# A nanobody against an anti-sigma factor antagonist

The target, an anti-sigma factor antagonist from the PVC group of bacteria, offers a mostly helical site where methionine, valine and leucine side chains lie among charged residues and serines. The chemical problem is to cover the nonpolar surface without stripping water from polar groups that then find no partner. Every structure, contact and binding outcome described here is a prediction from modeled complexes, not a measurement.

Target sequence: MKIEVRNESGVAIIKPDGRMDFNALSEFTGALNRSIQEGANKILIDFSSLEYMSSAGIRALMEGMKRLEPRHGVMAFCDLHPQIKELFEVVQLNKIFPIYSSEFEALDALMS

Starting nanobody (VHH): EVQLQESGGGLVQAGGSLRLSCAASGSISSIEMTGWYRQAPGKQREVVAVILENDLTDYVDSVKGRFTISRDNAKNTVYLQMNSLKPEDTAVYYCNVIRDLENLLLEWGKGTLVTVSS

Co-folded model of the target and the binder:
């Protein structure tokens, strides 16, 4: 799995590419933790190239969100692949997680 | 094959509190996620709170700071503590357990009615 990390106007953007298997989850969690440790307060996860999400992956996202809460940071998500979107909708995590249809919409919300 | 039964619903005045319980007929120790959902008259069922196997929790914005989800694995029971209740919290409350999120293996309780009067 390839992980792109970049910054846009004070938002750390993390874009995993491929499948979130066991090794890839560790790499993703490492990138997320590193951004938080470096002081990122606004984090966007771009899922446009992510083909698979597990329950361990959802746990990692929630752990990251909880780590940001004490410093009033925010995490948002965009571009869920249709199969991942369906899984979120069945359990309604889309009502709890800030999910946007595009990176542009997510950045707009995070910068307002 | 886990059967779920909610209890603790009833009639309460605005500003009051209730504690809901969801008793499971089998072990919940390996459950990936558990949640409370509610369905108001004429509306679709909506998420209220979720709790993961590692006890991380999250809530829909409308209940944050008022509701607390918890569980007791020894009693195979999930709880929802509801404080500062409002008339808009009036609904049938359901619990579920999700044994396998990737394959959508989940089970629902039968529901318990909560009525909040002004």
């Amino acid at each position: 799995m390839k992980i792109e990390v970049r910054n846009e106007s004070g938002v750390a953007i993390i874009k995993p590419d491929g499948r979130m298997d066991f090794n890839a989850l560790s790499e993703f969690t490492g990138a997320l933790n590193r951004s938080i440790q470096e002081g990122a307060n606004k984090i966007l996860i771009d899922f446009s190239s992510l083909e698979y999400m597990s329950s361990a992956g959802i746990r990692a996202l929630m752990e990251g969100m909880k780590r940001l809460e004490p410093r009033h940071g925010v995490m948002a998500f965009c571009d869920l692949h249709p199969q991942i979107k369906e899984l979120f909708e069945v359990v309604q995590l889309n009502k709890i997680f800030p999910i946007y249809s595009s990176e542009f919409e997510a950045l707009d919300a995070l910068m307002s | 094959e886990v059967q779920l039964q909610e209890s603790g619903g009833g009639l309460v005045q605005a500003g009051g509190s209730l504690r809901l319980s969801c008793a499971a007929s089998g072990s919940i120790s390996s459950i990936e996620m558990t949640g409370w959902y509610r369905q108001a008259p004429g509306k679709q069922r909506e998420v209220v709170a979720v709790i993961l196997e590692n006890d991380l929790t999250d809530y829909v914005d409308s209940v944050k700071g008022r509701f607390t989800i918890s569980r007791d694995n020894a009693k195979n029971t999930v709880y929802l503590q509801m404080n500062s209740l409002k008339p808009e919290d009036t609904a049938v409350y359901y619990c579920n357990v999700i044994r396998d999120l990737e394959n959508l293996l989940l089970e629902w309780g039968k529901g318990t009615l909560v009525t909040v009067s002004s």

Numbering is sequential along each chain and follows no antibody scheme. At the start, the binder's CDR2 faces the target helix bearing Arg59, Met62, Glu63 and Lys66, while CDR3 reaches from target Tyr52 and Ser55 to Leu87, Val90 and Val91. CDR1 and the framework also meet target Val91, and the framework continues across Gln92, Lys95 and Ile96.

All replacements are in the binder. Each trial is built on and compared with the reference, meaning the best design so far.

## The CDR2 and CDR3 faces

Trial 1 changes Asp58 to Leu and Glu102 to Asp, and the pair is predicted to stabilize the complex. Position 58 gives up a salt bridge to target Lys66 and contact with Ile96 to lie against Met62 and Phe97; binder Val50 also leaves target Ile96. The shorter acid at 102 moves from target Tyr52 to Ser54 and Ser55, hydrogen bonding to the latter's backbone and side chain. Either nonpolar burial or the new hydrogen bonds could account for the gain. Both replacements enter the reference.

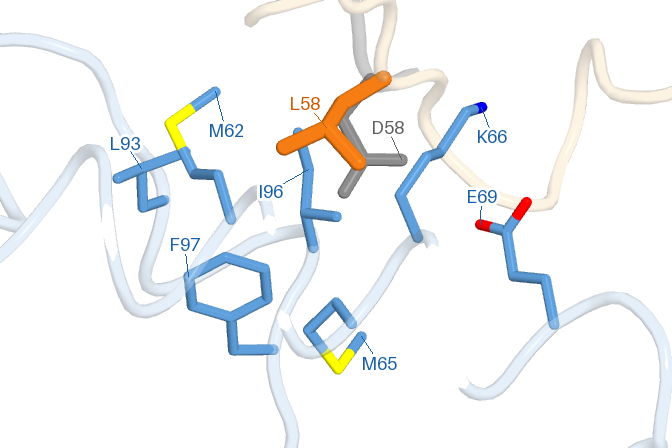
Asp58 to Leu near target Met62, Lys66, Ile96 and Phe97, with the old side chain gray, the new one orange and target residues blue. Only one of the repeated predictions is pictured each time, with dashes for its possible hydrogen bonds; the text goes by what most predictions agree on, which may be fewer bonds.

In trial 2, Met33 to Val with Leu106 to Trp is predicted to destabilize the complex greatly. Met33 in CDR1 rests against target Val91, which the shorter valine only grazes. Trp106 meets target Val90 more fully than leucine does. Lost reach at 33 or excess bulk at 106 may be responsible.

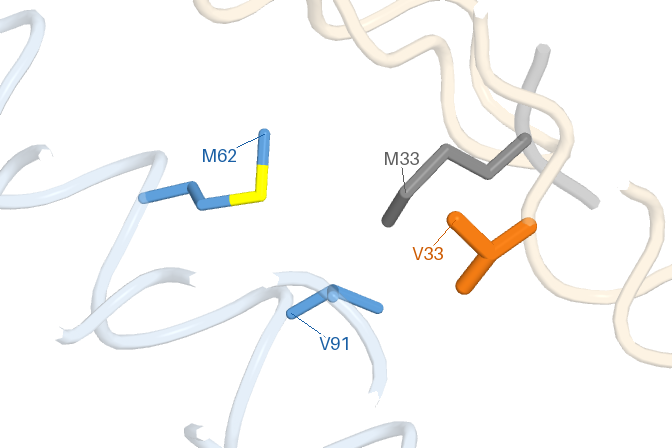
Met33 to Val beside target Met62 and Val91.

Trial 3, Leu104 to Phe and Leu106 to Phe, leaves predicted stability about unchanged. Phe104 keeps target Val90 and adds Glu86, and Phe106 covers target Val90 and Val91, while binder Met33 loses its contact with Val91. This edge seems to accept aromatic rings without rewarding them, and the reference stays as it is.

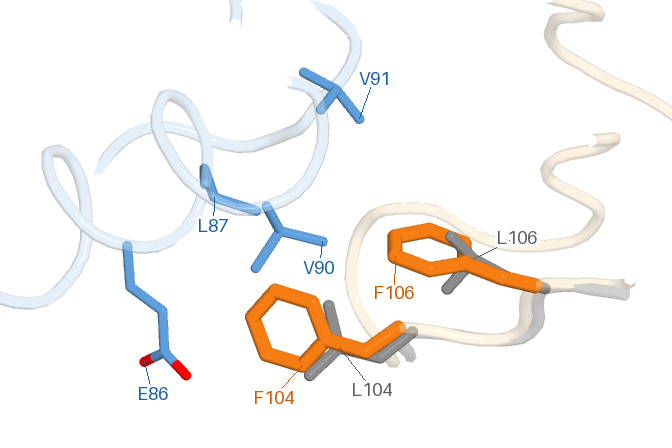
Leu104 to Phe and Leu106 to Phe, with target Glu86, Leu87, Val90 and Val91.

Leu58 to Val and Leu101 to Ile, in trial 4, are predicted to destabilize the complex. Val58 touches target Ile96 in place of Met62 and Phe97, and Ile101 keeps target Ser55 and Leu87 but loses Val90. Binder Met33, Val47 and Asp102 also shed interactions. Both new side chains remain nonpolar but branch nearer the backbone, so shape and reach probably matter.

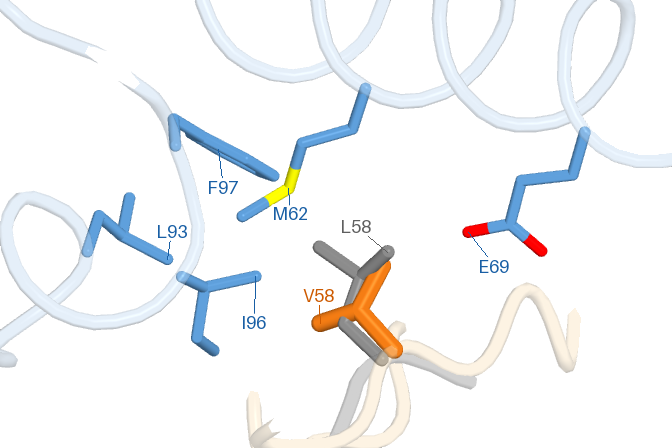
Leu58 to Val among target Met62, Leu93, Ile96 and Phe97.

Trial 5 combines Tyr59 to Trp with Leu101 to Ser, and a large destabilization is predicted. In the reference, Tyr59 only brushes target Ile96, whereas Leu101 lies against target Ser55, Leu87 and Val90. Serine would cover little of that largely nonpolar patch, but the variant cannot be placed reliably on the target, so its contacts are unknown.

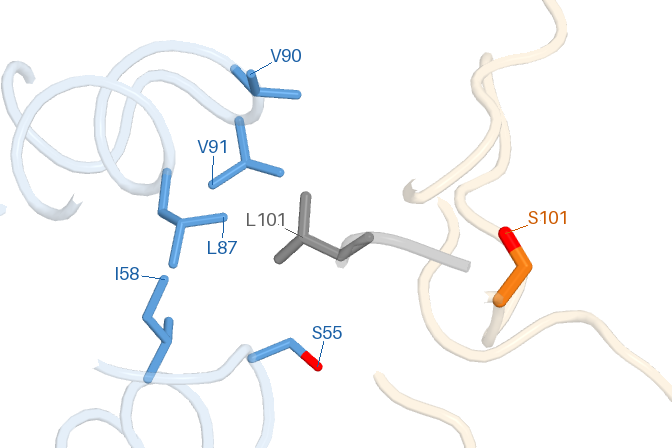
Leu101 to Ser, with the variant laid onto the earlier design's pose near target Ser55, Leu87 and Val90.

For trial 6, Leu56 to Lys and Leu106 to Trp, the prediction is a much less stable complex. Leu56 in the reference spans target Met62, Glu63 and Lys66, and Leu106 skims target Val90. No dependable arrangement emerges for the variant. A positive charge beside target Lys66 might be costly, though Trp106, shared with trial 2, is also suspect.

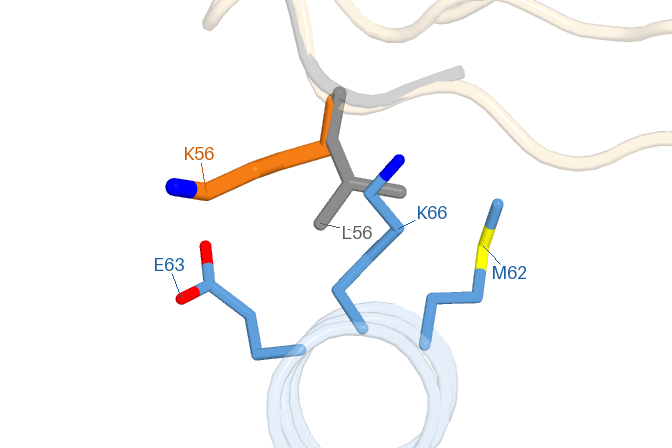
Leu56 to Lys, with target Met62, Glu63 and Lys66.

## The CDR3 tip and the target's serines

Trial 7 changes Leu101 to Tyr and Leu104 to Val, which is predicted to destabilize the complex. Tyr101 keeps target Ser55 and Leu87 and trades Val90 for Ile58, while Val104 touches target Leu87 and Val90. Neighboring Asp102 loses its whole hold on target Ser55, suggesting that the loop shifts to fit the new shapes.

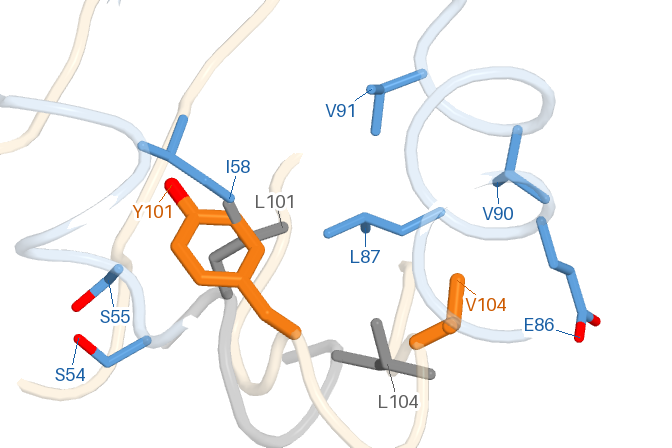
Leu101 to Tyr and Leu104 to Val near target Ser55, Ile58, Leu87 and Val90.

With Asn54 to Glu and Asp102 to Leu in trial 8, predicted stability hardly moves, and neither is kept. Binder position 54 loses its hydrogen bond to target Glu63. Leu102 touches target Ser54 but forms no bonds to Ser55, and binder Val47 and Leu101 lose some packing. The contacts do not explain the tie, although it suggests that these hydrogen bonds are dispensable.

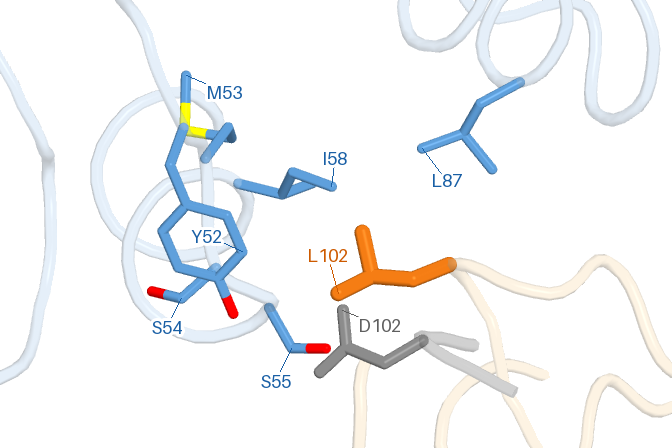
Asp102 to Leu beside target Tyr52, Ser54 and Ser55.

Trial 9 pairs Leu101 to Asn with Asp102 to Leu and is predicted to destabilize the complex severely. Asn101 finds no lasting partner, while Leu102 spreads over target Ser54, Ser55, Ile58 and Leu87. Binder Glu32 and Leu104 gain contacts as Met33 and Tyr37 lose some. Since Leu102 is tolerated in trial 8, the polar residue at 101 is the likelier cause, and a leucine next door apparently cannot compensate.

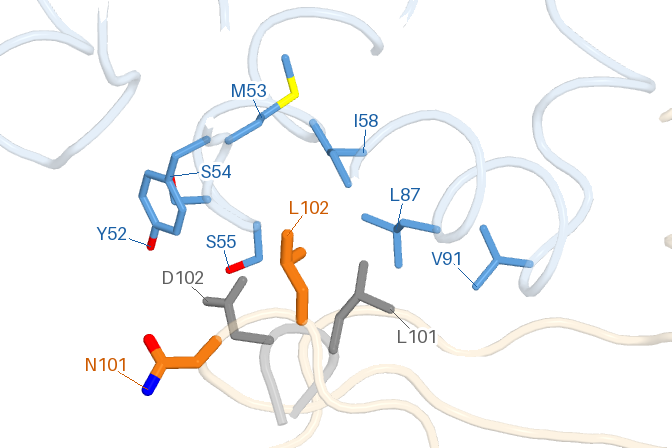
Leu101 to Asn and Asp102 to Leu, with target Ser54, Ser55, Ile58 and Leu87.

## The patches around target Met62 and Leu87

In trial 10, Leu58 to Pro and Tyr59 to Trp bring a large predicted destabilization. Pro58 retains target Met62 but not Phe97, and Trp59, like tyrosine, only grazes target Ile96. Farther off, binder Met33 leaves target Val91, and Asp102 exchanges its bonds to target Ser55 for contact with Tyr52. Proline restricts the backbone and lacks an amide hydrogen, so it may alter how the whole binder sits.

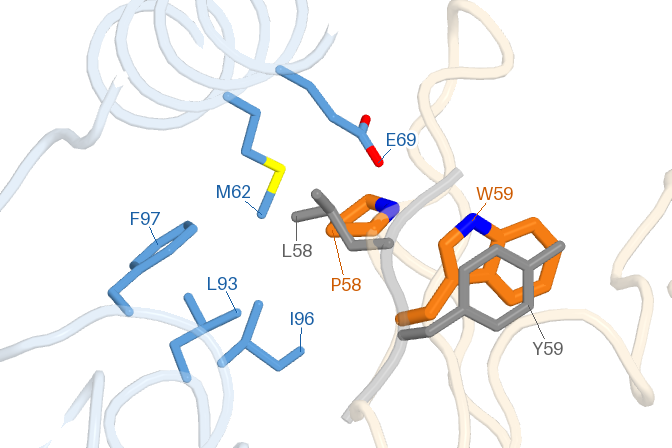
Leu58 to Pro and Tyr59 to Trp near target Met62, Ile96 and Phe97.

Met33 to Asp and Leu56 to Ser make up trial 11, which is predicted to destabilize the complex strongly. Asp33 leaves target Val91 for a salt bridge with Arg59, which binder Leu52 no longer touches. Ser56 loses the packing against target Met62, Glu63 and Lys66. The new ion pair seems a poor exchange for the nonpolar contacts given up.

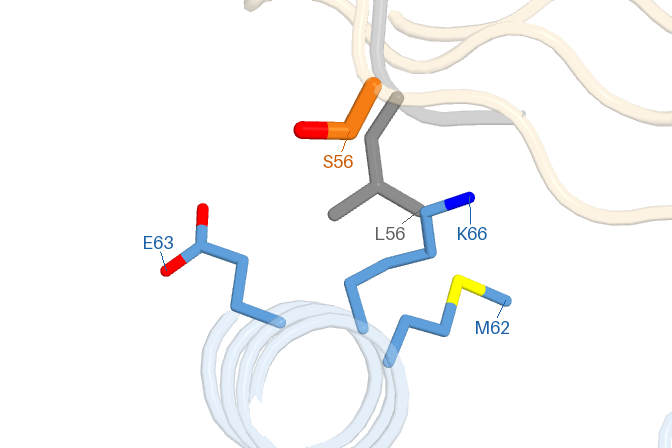
Leu56 to Ser facing target Met62, Glu63 and Lys66.

Trial 12 introduces Leu101 to Asn and Asp102 to Tyr, and the modeled complex is far less stable. Asn101 leaves the leucine's patch and just brushes target Tyr52, while Tyr102 holds no consistent contact. Binder Glu32 picks up target Ser55, but that appears to do little for a disengaged CDR3 tip.

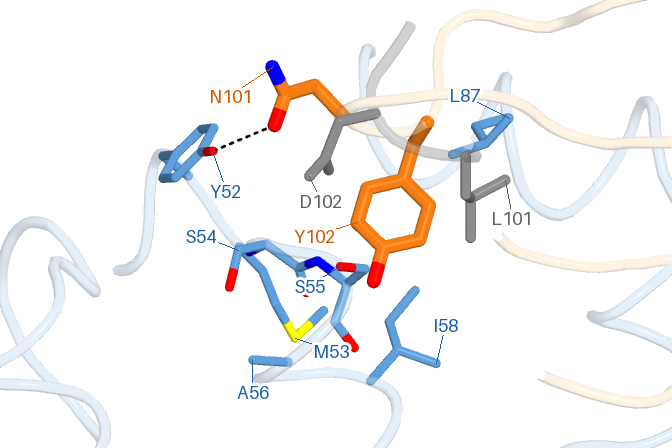
Leu101 to Asn and Asp102 to Tyr, with target Tyr52, Ser54, Ser55 and Leu87.

Changing Asn54 to Leu and Leu56 to Gly in trial 13 is predicted to destabilize the complex. Leu54 cannot hydrogen bond to target Glu63 as asparagine does and merely skims Arg59, and Gly56 scarcely reaches target Met62. The bonds from binder Thr57 to target Lys66 and from Asp102 to target Ser55 also disappear. Glycine may both remove packing and loosen CDR2.

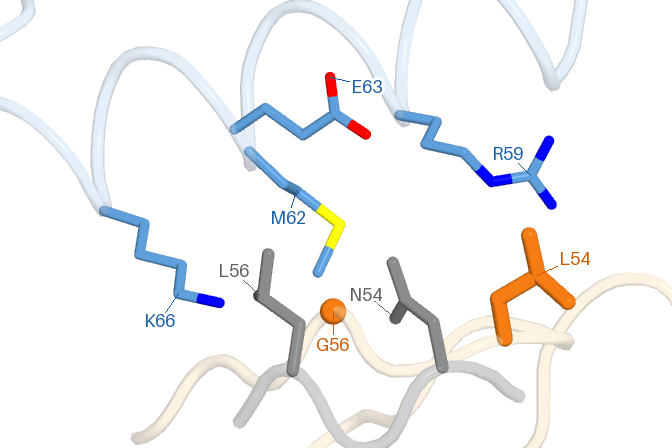
Asn54 to Leu and Leu56 to Gly along target Arg59, Met62, Glu63 and Lys66.

Trial 14, Val50 to Ile with Leu101 to Glu, is predicted to destabilize the complex sharply. Position 50 stays marginal, brushing target Val91, Leu93 and Ile96 instead of Met62. Glu101 abandons target Leu87 and Val90 to hydrogen bond with Ser54, and Asp102 loses target Ser55. The cost of burying a carboxylate plausibly keeps it off the nonpolar patch.

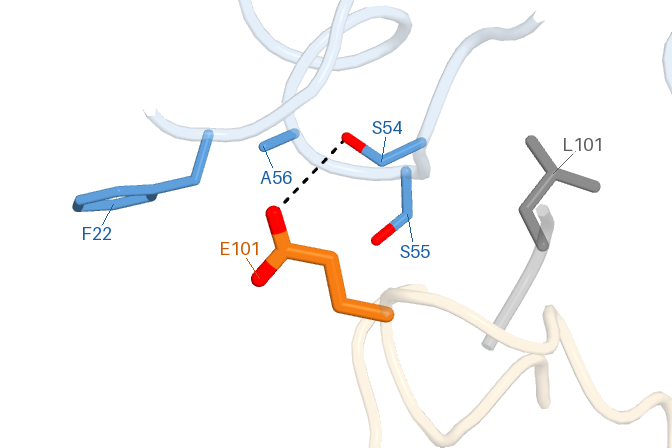
Leu101 to Glu near target Phe22, Ser54 and Ser55, with the old binder laid onto the new pose.

## The rim of the interface

Asn54 to Ser and Asn103 to Arg, in trial 15, are predicted to be about neutral and are not carried forward. The binder's new serine loses the hydrogen bond to target Glu63, and position 103 has no persistent contact before or after. As in trial 8, the bond to Glu63 seems to contribute little.

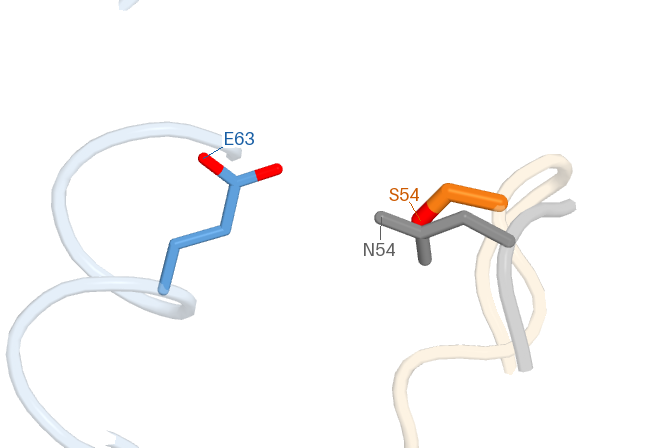
Asn54 to Ser opposite target Glu63.

In trial 16, Thr57 to Arg and Leu106 to Phe are predicted to destabilize the complex. Arg57 loses the backbone hydrogen bond to target Lys66 and only grazes Glu69, while Phe106 makes fuller contact with target Val90. Phe106 is tolerated in trial 3, so suspicion leans toward the long, charged arginine.

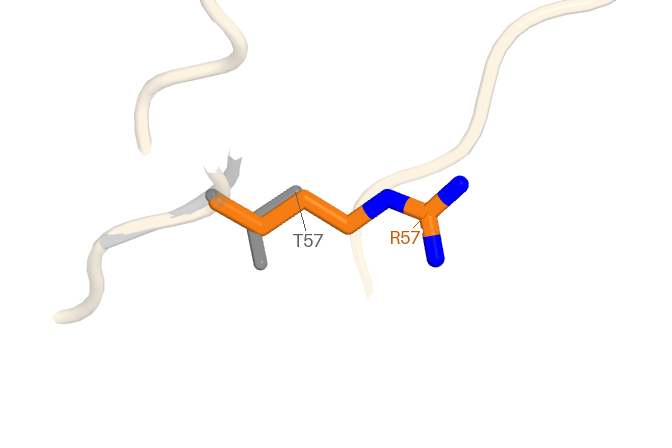
Thr57 to Arg, with the old binder laid onto the new pose and no target residue near enough to draw.

Trial 17 changes Thr57 to Ser and Asp100 to Ser, with no appreciable effect on predicted stability. Ser57 preserves the backbone bond to target Lys66, and position 100 stays without a regular partner. Binder Leu58 gains packing with that lysine, while Asp102 loses packing with target Ser55. A small hydroxyl residue appears sufficient at 57, and the reference is retained.

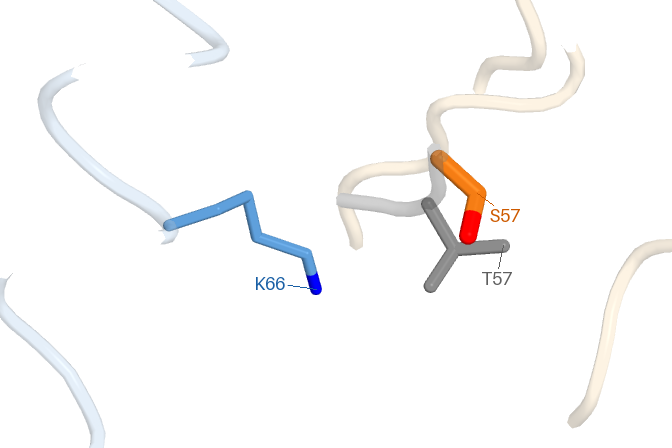
Thr57 to Ser beside target Lys66.

Glu53 to Asp and Leu56 to Val, in trial 18, are predicted to stabilize the complex. Where Glu53 has no lasting contact, Asp53 forms a salt bridge with target Arg59. Val56 keeps target Glu63 and Lys66 but releases Met62. Nearby, binder Thr57 adds a hydrogen bond to target Lys66, and Leu58 reaches target Met65. The shorter side chains may let CDR2 settle more snugly, though their effects cannot be separated. Both enter the reference.

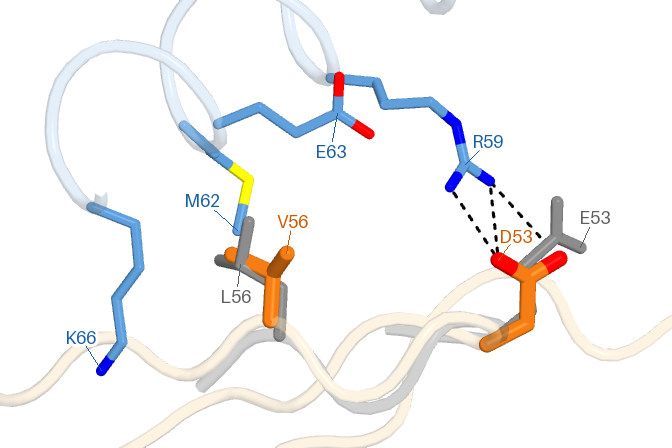
Glu53 to Asp and Leu56 to Val along target Arg59, Met62, Glu63 and Lys66.

Trial 19 combines Ser30 to Gly with Leu106 to Arg and is predicted to destabilize the complex. Position 30 has no consistent target contact in either form. Arg106 lies against target Val90, as Leu106 now does, and adds a hydrogen bond to its backbone. These contacts do not explain the loss; desolvating arginine or making CDR1 more flexible might.

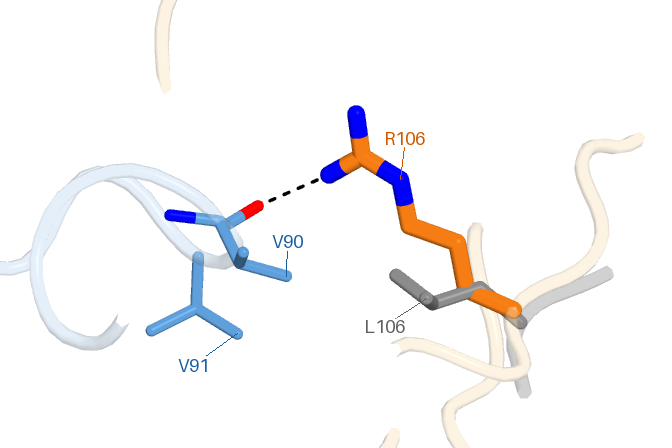
Leu106 to Arg beside target Val90 and Val91.

## The interface as a whole

The best design overall comes from trial 18. It carries Glu53 to Asp, Leu56 to Val, Asp58 to Leu and Glu102 to Asp, and is predicted to form a more stable complex than the starting nanobody. Confidence in its modeled interface is moderate.

Final sequence: EVQLQESGGGLVQAGGSLRLSCAASGSISSIEMTGWYRQAPGKQREVVAVILDNDVTLYVDSVKGRFTISRDNAKNTVYLQMNSLKPEDTAVYYCNVIRDLDNLLLEWGKGTLVTVSS

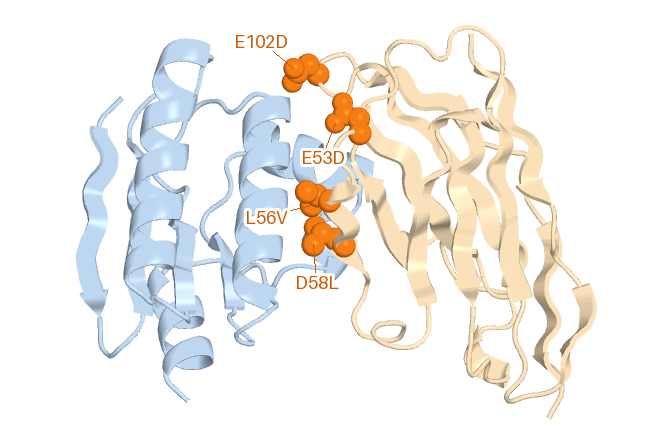
The final complex, with the target pale blue, the binder pale orange and the side chains that differ from the start as orange spheres.

The predictions favor a leucine on each of two nonpolar patches: binder Leu101 against target Ile58, Leu87, Val90 and Val91, and binder Leu58 against target Met62, Met65 and Phe97. Binder Met33 spans the two, and position 56 does best with an aliphatic side chain. Framework Tyr37, Arg45 and Val47, never varied, hydrogen bond to target Val91 or Gln92.

Around this core, the favored design places short acids at 53 and 102, facing target Arg59 and Ser55 respectively, and a small hydroxyl residue at 57, facing target Lys66. Binder positions 54, 100 and 103 look more permissive, and 102 can accept leucine.

Because the replacements come in pairs, single-position preferences remain inferences. The predictions argue most strongly against polar or charged residues at 101, where even isoleucine and tyrosine accompany losses. They also disfavor designs with valine or proline at 58, valine or aspartate at 33, lysine, serine or glycine at 56, arginine at 57, and tryptophan or arginine at 106. At this site they favor polar contacts added around intact nonpolar packing over polar contacts made at its expense.